# Shaping a nanobody against a cyanobacterial methyltransferase

The target is an S-adenosyl-L-methionine-dependent methyltransferase from Cyanophyceae: MIRSPEQFVYYSAYLMAAIRAQETERRDRLFSDPFAAQLAGKEAMALLDKQVTSQDKDFVAIRTRMFDDLVLKHAPAIKQVVILASGMDTRAFRLSLPKDLQLYEIDYEEILDAKNAILAEVSPKCQRHAIAADLTKLWTPRLFAAGYDSHSPSIWLLEGLLMYLNETDAHTLLQTVSRMTAPGSQIGLDLVNRKAAIDNDPYRAYFRSGVDIPEVVLSDYGWTTKVFQPGDEGASFGRCKTPPPPRDNPDISRAFIVHATKES

The starting binder is a nanobody: QVQLQESGGGLVQPGGSLRLSCAASGSLDAFIFMGWYRQDPGKGRELVALIFVIGITNYAGSVKGRFTISRDNAKNTVYLEMSSLKPEDTAVYYCNAGRFSSLFGLEHFWGQGTQVTVSS

Predicted complex (target, then binder):
Amino acid sequence: MIRSPEQFVYYSAYLMAAIRAQETERRDRLFSDPFAAQLAGKEAMALLDKQVTSQDKDFVAIRTRMFDDLVLKHAPAIKQVVILASGMDTRAFRLSLPKDLQLYEIDYEEILDAKNAILAEVSPKCQRHAIAADLTKLWTPRLFAAGYDSHSPSIWLLEGLLMYLNETDAHTLLQTVSRMTAPGSQIGLDLVNRKAAIDNDPYRAYFRSGVDIPEVVLSDYGWTTKVFQPGDEGASFGRCKTPPPPRDNPDISRAFIVHATKES
Amino acid sequence: QVQLQESGGGLVQPGGSLRLSCAASGSLDAFIFMGWYRQDPGKGRELVALIFVIGITNYAGSVKGRFTISRDNAKNTVYLEMSSLKPEDTAVYYCNAGRFSSLFGLEHFWGQGTQVTVSS
Repeated sequence: MIRSPEQFVYYSAYLMAAIRAQETERRDRLFSDPFAAQLAGKEAMALLDKQVTSQDKDFVAIRTRMFDDLVLKHAPAIKQVVILASGMDTRAFRLSLPKDLQLYEIDYEEILDAKNAILAEVSPKCQRHAIAADLTKLWTPRLFAAGYDSHSPSIWLLEGLLMYLNETDAHTLLQTVSRMTAPGSQIGLDLVNRKAAIDNDPYRAYFRSGVDIPEVVLSDYGWTTKVFQPGDEGASFGRCKTPPPPRDNPDISRAFIVHATKES
Repeated sequence: QVQLQESGGGLVQPGGSLRLSCAASGSLDAFIFMGWYRQDPGKGRELVALIFVIGITNYAGSVKGRFTISRDNAKNTVYLEMSSLKPEDTAVYYCNAGRFSSLFGLEHFWGQGTQVTVSS
């Protein structure tokens, strides 16, 4: 059976690493990822400028920085980090994290094994746990078995994930995360709006879901949100100087970057 | 604007061979993948074969071992070599290409289709 859209998602993890590698070489870089070039590999690095616009590279850089800042802000007090669909993420190796921090990466075995092999000689900055699982199946027992404590606050990253799930699976995942997070927990996630996800051809769109009002959707799962678009204050870093269009126009495709706090 | 032009369809007897071609208006490296879909009347399009920019290929189970997809970057062309053709391979074959759109969405492009008919 052919799985062409899924292989596109797999390739995109290497391409995201290529974007972080290119960001690292900038004088005005928003972050440094010294492992990204090795993870991307020569093919993704060679194709990057042919496949990705500078605007989308800037979006990835802004999103990476905002979620780095979220983790670094809360990690001294919160001792658990969970990264869903981690791909070629390197936060466990590059962020200045407490050595006793528990960091759980969840993805398919193939991509975790590829990352672990490339980084075999690099020590994580914290206690890293690589957990092979399919997020559309029953995955939470493996997280608990690795030591996750649902009674303690945690930091969650759902980066480049929800828009690739259909609406039912995206809501199921958010509900699952909500039910296993304690009050005071933090989540970083990104979304696209419905316009960005709508397509008249069932085989045309890669995005499978979108939301217009992340604040309302996430409040149903117990989260108080701060929602950004690239270009907003706190979501520009000098890389996106044009303010985003007003949020009340549903006919413009847009992305949201969200920081949220779990209520009691 | 991306344009895809198919050629090579036609009538062939069972067990025969055909080569489909798809010429793109620009460099194939702009696409994450290219491939072929086919469609029976009144049904949705069914994926037949894909080739990724990094060289990985995938085939529908019904065509694996009989069809081969390849690309020629110098000619901006993707080929489908079809052998051991069966009556159930009769369909309109569409060339497809996918690339990143804004915000890392996926944009598909389609050719007009070429008829392949396998009959005795």

The site is mostly helical. Target Phe8, Tyr11, Leu15, Met16 and Val60 offer nonpolar surface, while Gln51 and Asp56 offer hydrogen bonds. All three nanobody binding loops, CDR1 to CDR3, touch the site, as does some framework.

Every structure here is a computer model, and every effect on binding is predicted from such models rather than measured. Each round edits the reference, the best design so far. Numbering is sequential along each chain and follows no antibody scheme.

## CDR2 and the target's N-terminal stretch

Round 1 makes Phe52Val/Ile54Leu, for a large predicted loss of affinity. In the reference, binder Phe52 rests against target Ser4, Gln7 and Phe8, and binder Ile54 against target Tyr11 and Glu43. The variant cannot be placed reliably on the target. Valine may be too small to replace the ring, though leucine's different branching could also matter.

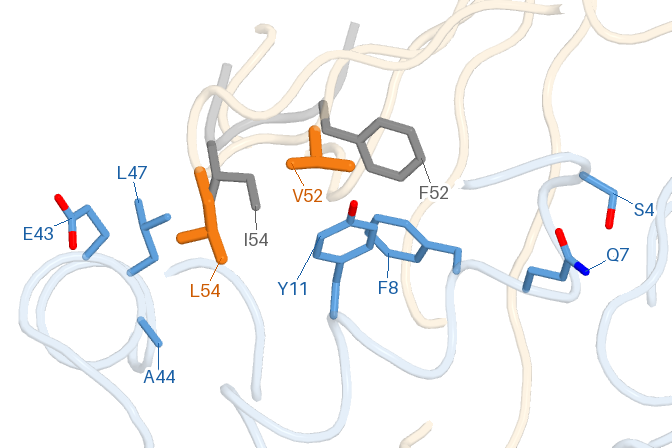
Phe52Val/Ile54Leu, with old side chains in gray, new ones in orange, and target residues including Phe8, Tyr11 and Glu43 in blue. These views use one predicted model apiece and draw its polar contacts as dashes; a bond that most other predictions lack is treated as absent in the text.

Round 2, Leu50Thr/Leu103Ala, is expected to reduce affinity sharply. Binder Leu50 lies against target Ser4, while Leu103 in CDR3 meets target Arg254 and Ala255. Both edits remove nonpolar surface, a plausible cost, but there is no trustworthy model of the new complex to inspect.

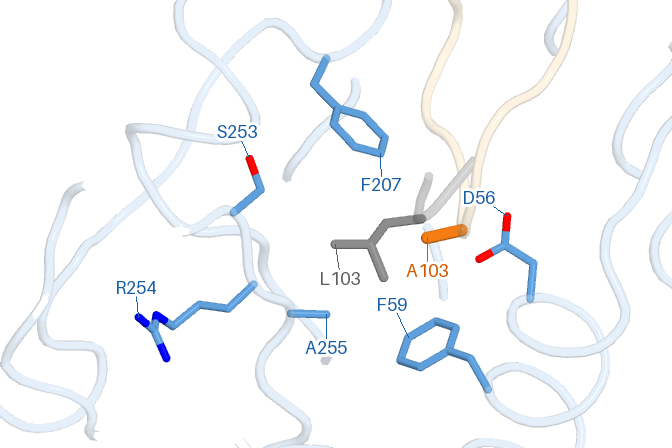
Leu103Ala, laid onto the earlier design's pose, near target Asp56, Arg254 and Ala255.

In round 3, Leu50Asn/Phe52Tyr brings a steep predicted loss. The edits put an amide and a hydroxyl where purely nonpolar side chains meet target Ser4, Gln7 and Phe8. Burying polar groups without partners is costly, although with the binding geometry uncertain this explanation remains a guess.

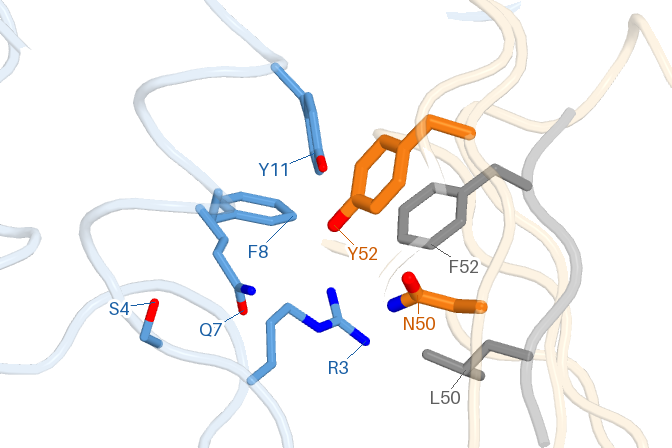
Leu50Asn/Phe52Tyr beside target Ser4, Gln7 and Phe8.

Round 4 tries Phe52Trp/Leu103Ala, and predicted affinity falls far below the reference. No dependable pose emerges. Tryptophan could crowd target Gln7 and Phe8, while alanine shortens the reach toward target Arg254. Smaller, more polar and larger replacements for binder Phe52 have now all fared badly, but always alongside another edit.

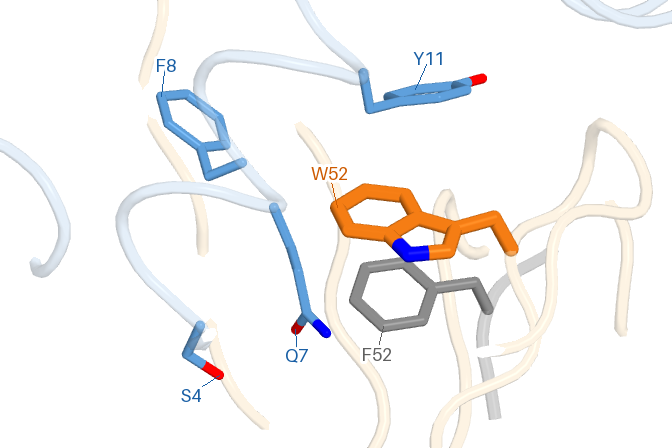
Phe52Trp among target Ser4, Gln7, Phe8 and Tyr11.

## CDR3 and the surface around target Asp56

With Leu106Trp/Glu107Asp, round 5 gives a large predicted loss. Binder Leu106 touches target Phe8 and Tyr206, whereas binder Glu107 has no consistent partner. The variant's placement is unresolved. A bulky indole may not fit by those two rings, or aspartate may alter the loop's shape.

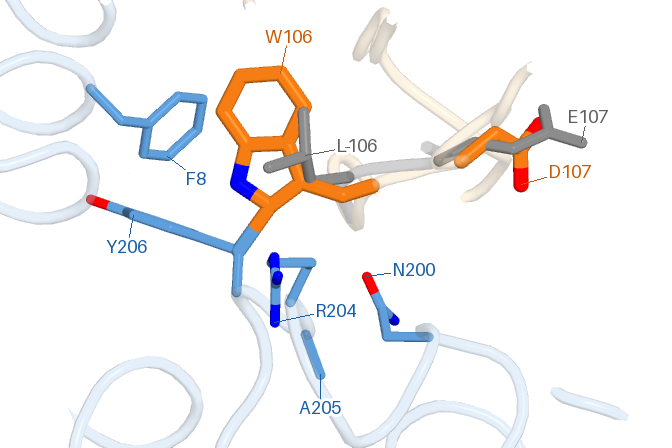
Leu106Trp/Glu107Asp near target Phe8, Arg204 and Tyr206.

Round 6 pairs Ile32Val/Leu103Ala and is expected to reduce affinity. In CDR1, Val32 keeps target Phe8 and Tyr11 but loses Gln51. Binder Ala103 retains the backbone hydrogen bond to target Asp56 while giving up Arg254 and Ala255. New hydrogen bonds to the backbone of target Tyr203 and Tyr206 apparently do not repay the lost packing.

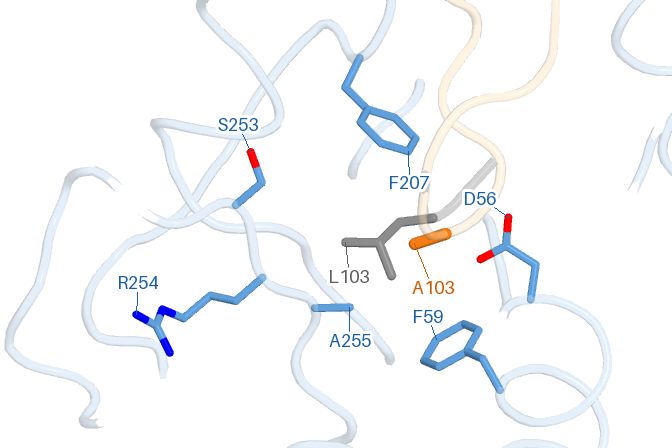
Leu103Ala with target Asp56, Phe59, Arg254 and Ala255.

Round 7 introduces Phe100Asn/Ser102Lys, a predicted loss. Binder Phe100 spans target Phe8, Leu15, Gln51 and Val52, and asparagine trades all that for a hydrogen bond to the Gln51 backbone. Binder position 102 only grazes the target before and after, so the missing ring is the likelier cause.

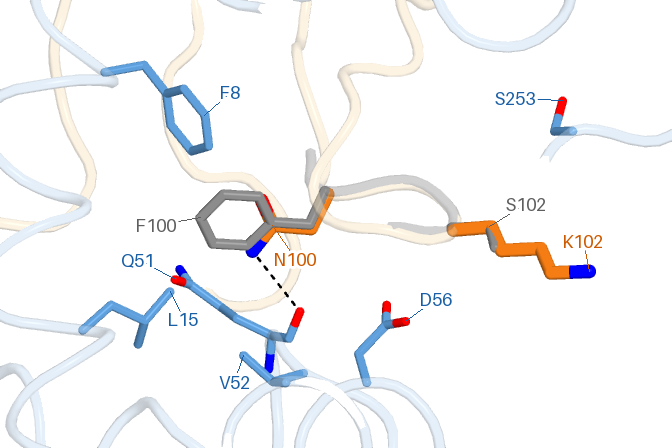
Phe100Asn/Ser102Lys beside target Phe8, Leu15, Gln51 and Asp56.

Round 8, Tyr59Val/Phe104Tyr, is expected to reduce affinity greatly. Binder Tyr59 merely brushes target Ile2, but binder Phe104 nestles among target Met16, Ile19, Val52, Asp56 and Val60. This largely greasy pocket may resist an added hydroxyl. With no convincing pose for the variant, an effect of Tyr59Val on the nanobody's own structure remains possible too.

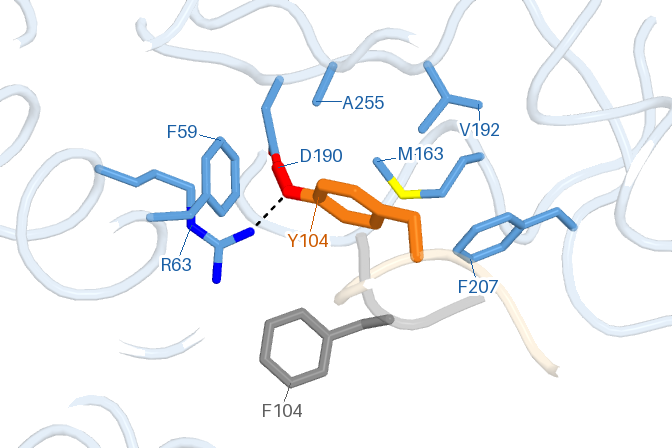
Phe104Tyr with target Phe59, Arg63, Met163 and Phe207.

Round 9, Ala30Arg/Leu103Phe, is expected to enhance affinity. Binder Phe103 preserves the backbone bond to target Asp56 and the contacts with Arg254 and Ala255, and adds target Phe59, which binder Phe104 now reaches too. Binder position 30 stays peripheral. The extra aromatic packing probably outweighs contacts lost elsewhere with target Gln51 and Phe8. Both edits enter the reference.

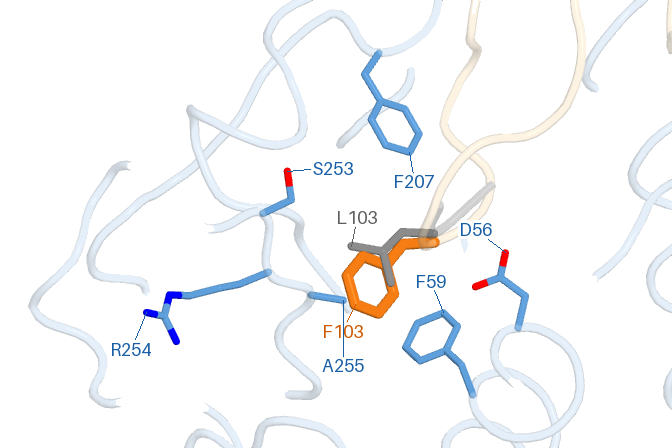
Leu103Phe among target Asp56, Phe59, Arg254 and Ala255.

## The loops around target Phe8 and Tyr11

In round 10, Ile54Phe/Asn58Glu yields a predicted gain, and both edits carry forward. Binder Phe54 holds on to target Tyr11 and Glu43 and extends to target Leu47. Binder Glu58 loses asparagine's hydrogen bond to target Gln7 and finds no stable partner in this model. The ring's broader coverage therefore seems the better explanation.

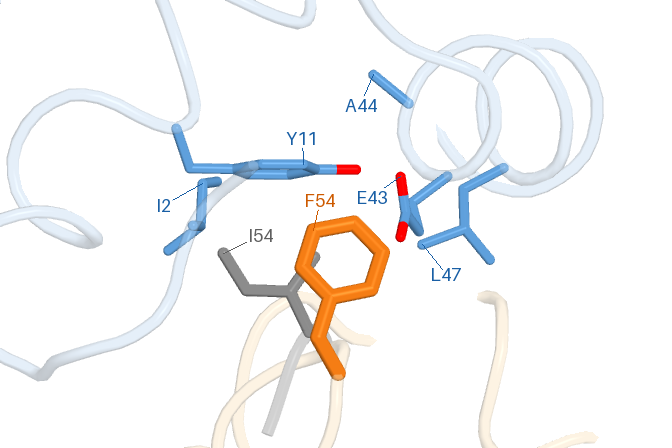
Ile54Phe beside target Tyr11, Glu43, Ala44 and Leu47.

Round 11 makes Phe100Trp/Phe104Met and leaves predicted affinity essentially unchanged, so the reference stays. Binder Trp100 adds target Phe8, Tyr11, Ser12 and Val52, plus a hydrogen bond to Gln51. Binder Met104 occupies the same pocket as phenylalanine but misses target Phe59, and other contacts with target Asp201 and Tyr206 disappear. Gains and losses may cancel, or each edit may be nearly neutral.

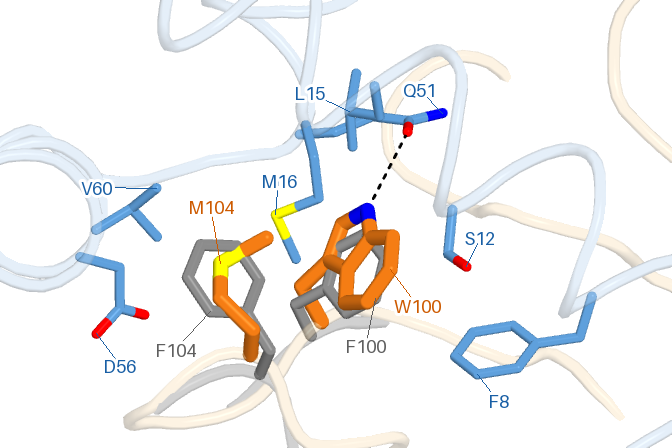
Phe100Trp/Phe104Met among target Phe8, Leu15, Met16, Gln51 and Val60.

Round 12 tests Ile56Leu/Leu106Phe, and the result is a predicted loss. Binder Ile56 lies along target Ile2 through Pro5 and against Phe8, whereas leucine meets only Gln7. Binder Phe106 keeps target Tyr206 and gains Phe8, but binder Phe104 slips off target Phe59. These losses seem to outweigh the additions, which include a salt bridge from binder Glu58 to target Arg204.

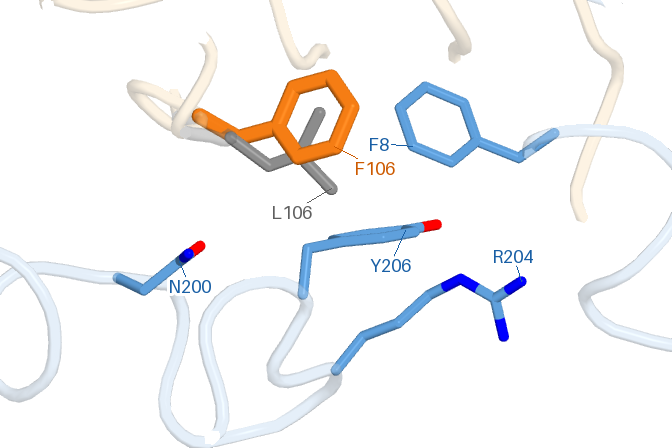
Leu106Phe near target Phe8, Arg204 and Tyr206.

The edits in round 13, Ile56Thr/Phe104Leu, are expected to reduce affinity. Binder Thr56 makes no lasting contact. Binder Leu104 still touches target Met16, Val52, Asp56 and Val60, but loses Ile19, Phe59 and a backbone hydrogen bond to Tyr164. Leucine may underfill the pocket, though either edit could be responsible.

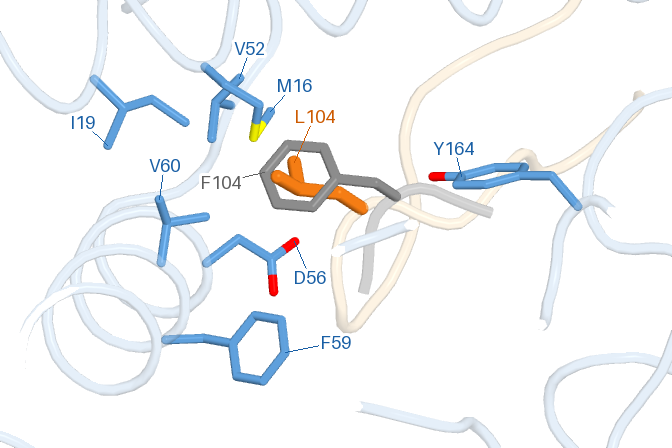
Phe104Leu with target Met16, Ile19, Phe59 and Tyr164.

Round 14 brings Val53Gly/Ser101Arg, a predicted gain that becomes the reference. Binder Gly53 gives up valine's packing against target Phe8, Tyr11 and Leu47, and binder Arg101, like serine, only skims target Asp56. These contacts do not explain the gain. Glycine may let nearby residues settle closer: binder Ile32, Phe33 and Phe52 pick up target Gln51, Tyr206 and Tyr11, respectively.

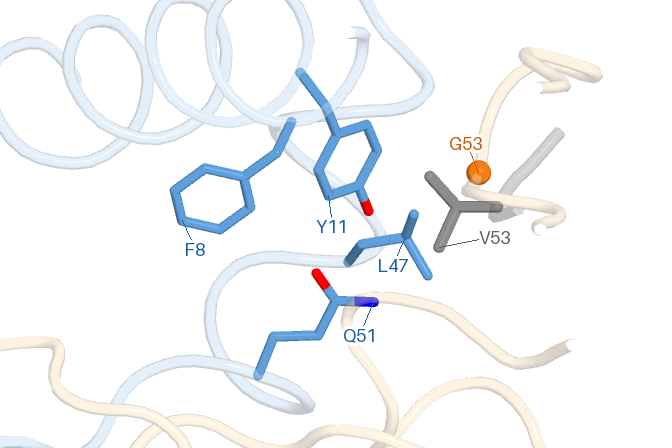
Val53Gly beside target Phe8, Tyr11, Leu47 and Gln51.

In round 15, Gly53Ser/Phe100Leu produces a predicted loss and is not kept. Binder Ser53 gains a hydrogen bond to target Gln51, but binder Leu100 retains only target Phe8, losing Leu15 and Val52. Binder Phe54 also parts from target Tyr14 and Ala44. As in round 7, new hydrogen bonding appears to be a poor trade for aromatic packing.

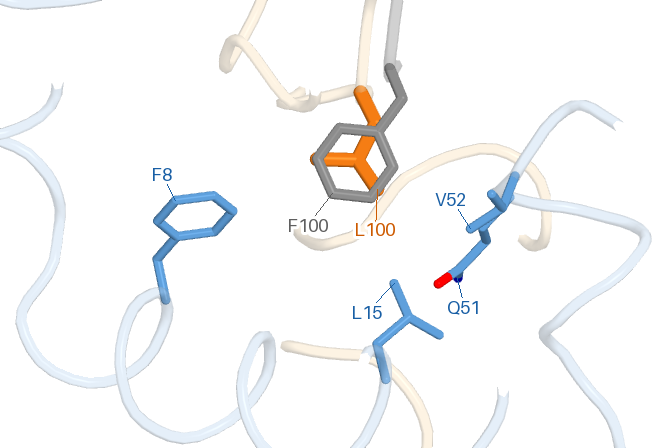
Phe100Leu among target Phe8, Leu15, Gln51 and Val52.

## The whole interface

The best design comes from round 14 and carries Ala30Arg/Val53Gly/Ile54Phe/Asn58Glu/Ser101Arg/Leu103Phe. Its interface is modelled with confidence, and its predicted gain over the start is large.

Its sequence is: QVQLQESGGGLVQPGGSLRLSCAASGSLDRFIFMGWYRQDPGKGRELVALIFGFGITEYAGSVKGRFTISRDNAKNTVYLEMSSLKPEDTAVYYCNAGRFRSFFGLEHFWGQGTQVTVSS

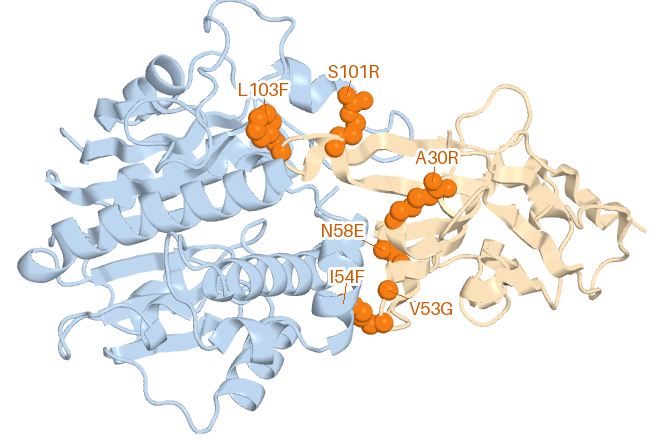
The final complex, with the target in pale blue, the binder in pale orange, and side chains that differ from the start as orange spheres.

The predictions favor an aromatic CDR3. Binder position 100 suits a large ring against target Phe8, Leu15 and Val52. Binder Phe103 covers target Phe59 and Ser253 through Ala255 while its backbone bonds to Asp56, and binder Phe104 fills the pocket by target Met16, Ile19 and Val60. Tryptophan at 100 with methionine at 104 is tolerated as a pair.

In CDR2, they favor phenylalanines at 52 and 54 against target Tyr11, with glycine between them. In the final model, binder Ile32 adds packing, and binder Asp29 and Glu58 form salt bridges with target Lys50 and Arg204, respectively.

The predictions discourage smaller side chains at binder positions 100 and 103, tyrosine or leucine at 104, rings at 106, and the replacements tried for Leu50, Phe52 and Ile56. Because every edit comes in a pair, these preferences are inferences. Together they favor broad, well-fitted nonpolar contact, and argue against giving it up for an extra hydrogen bond.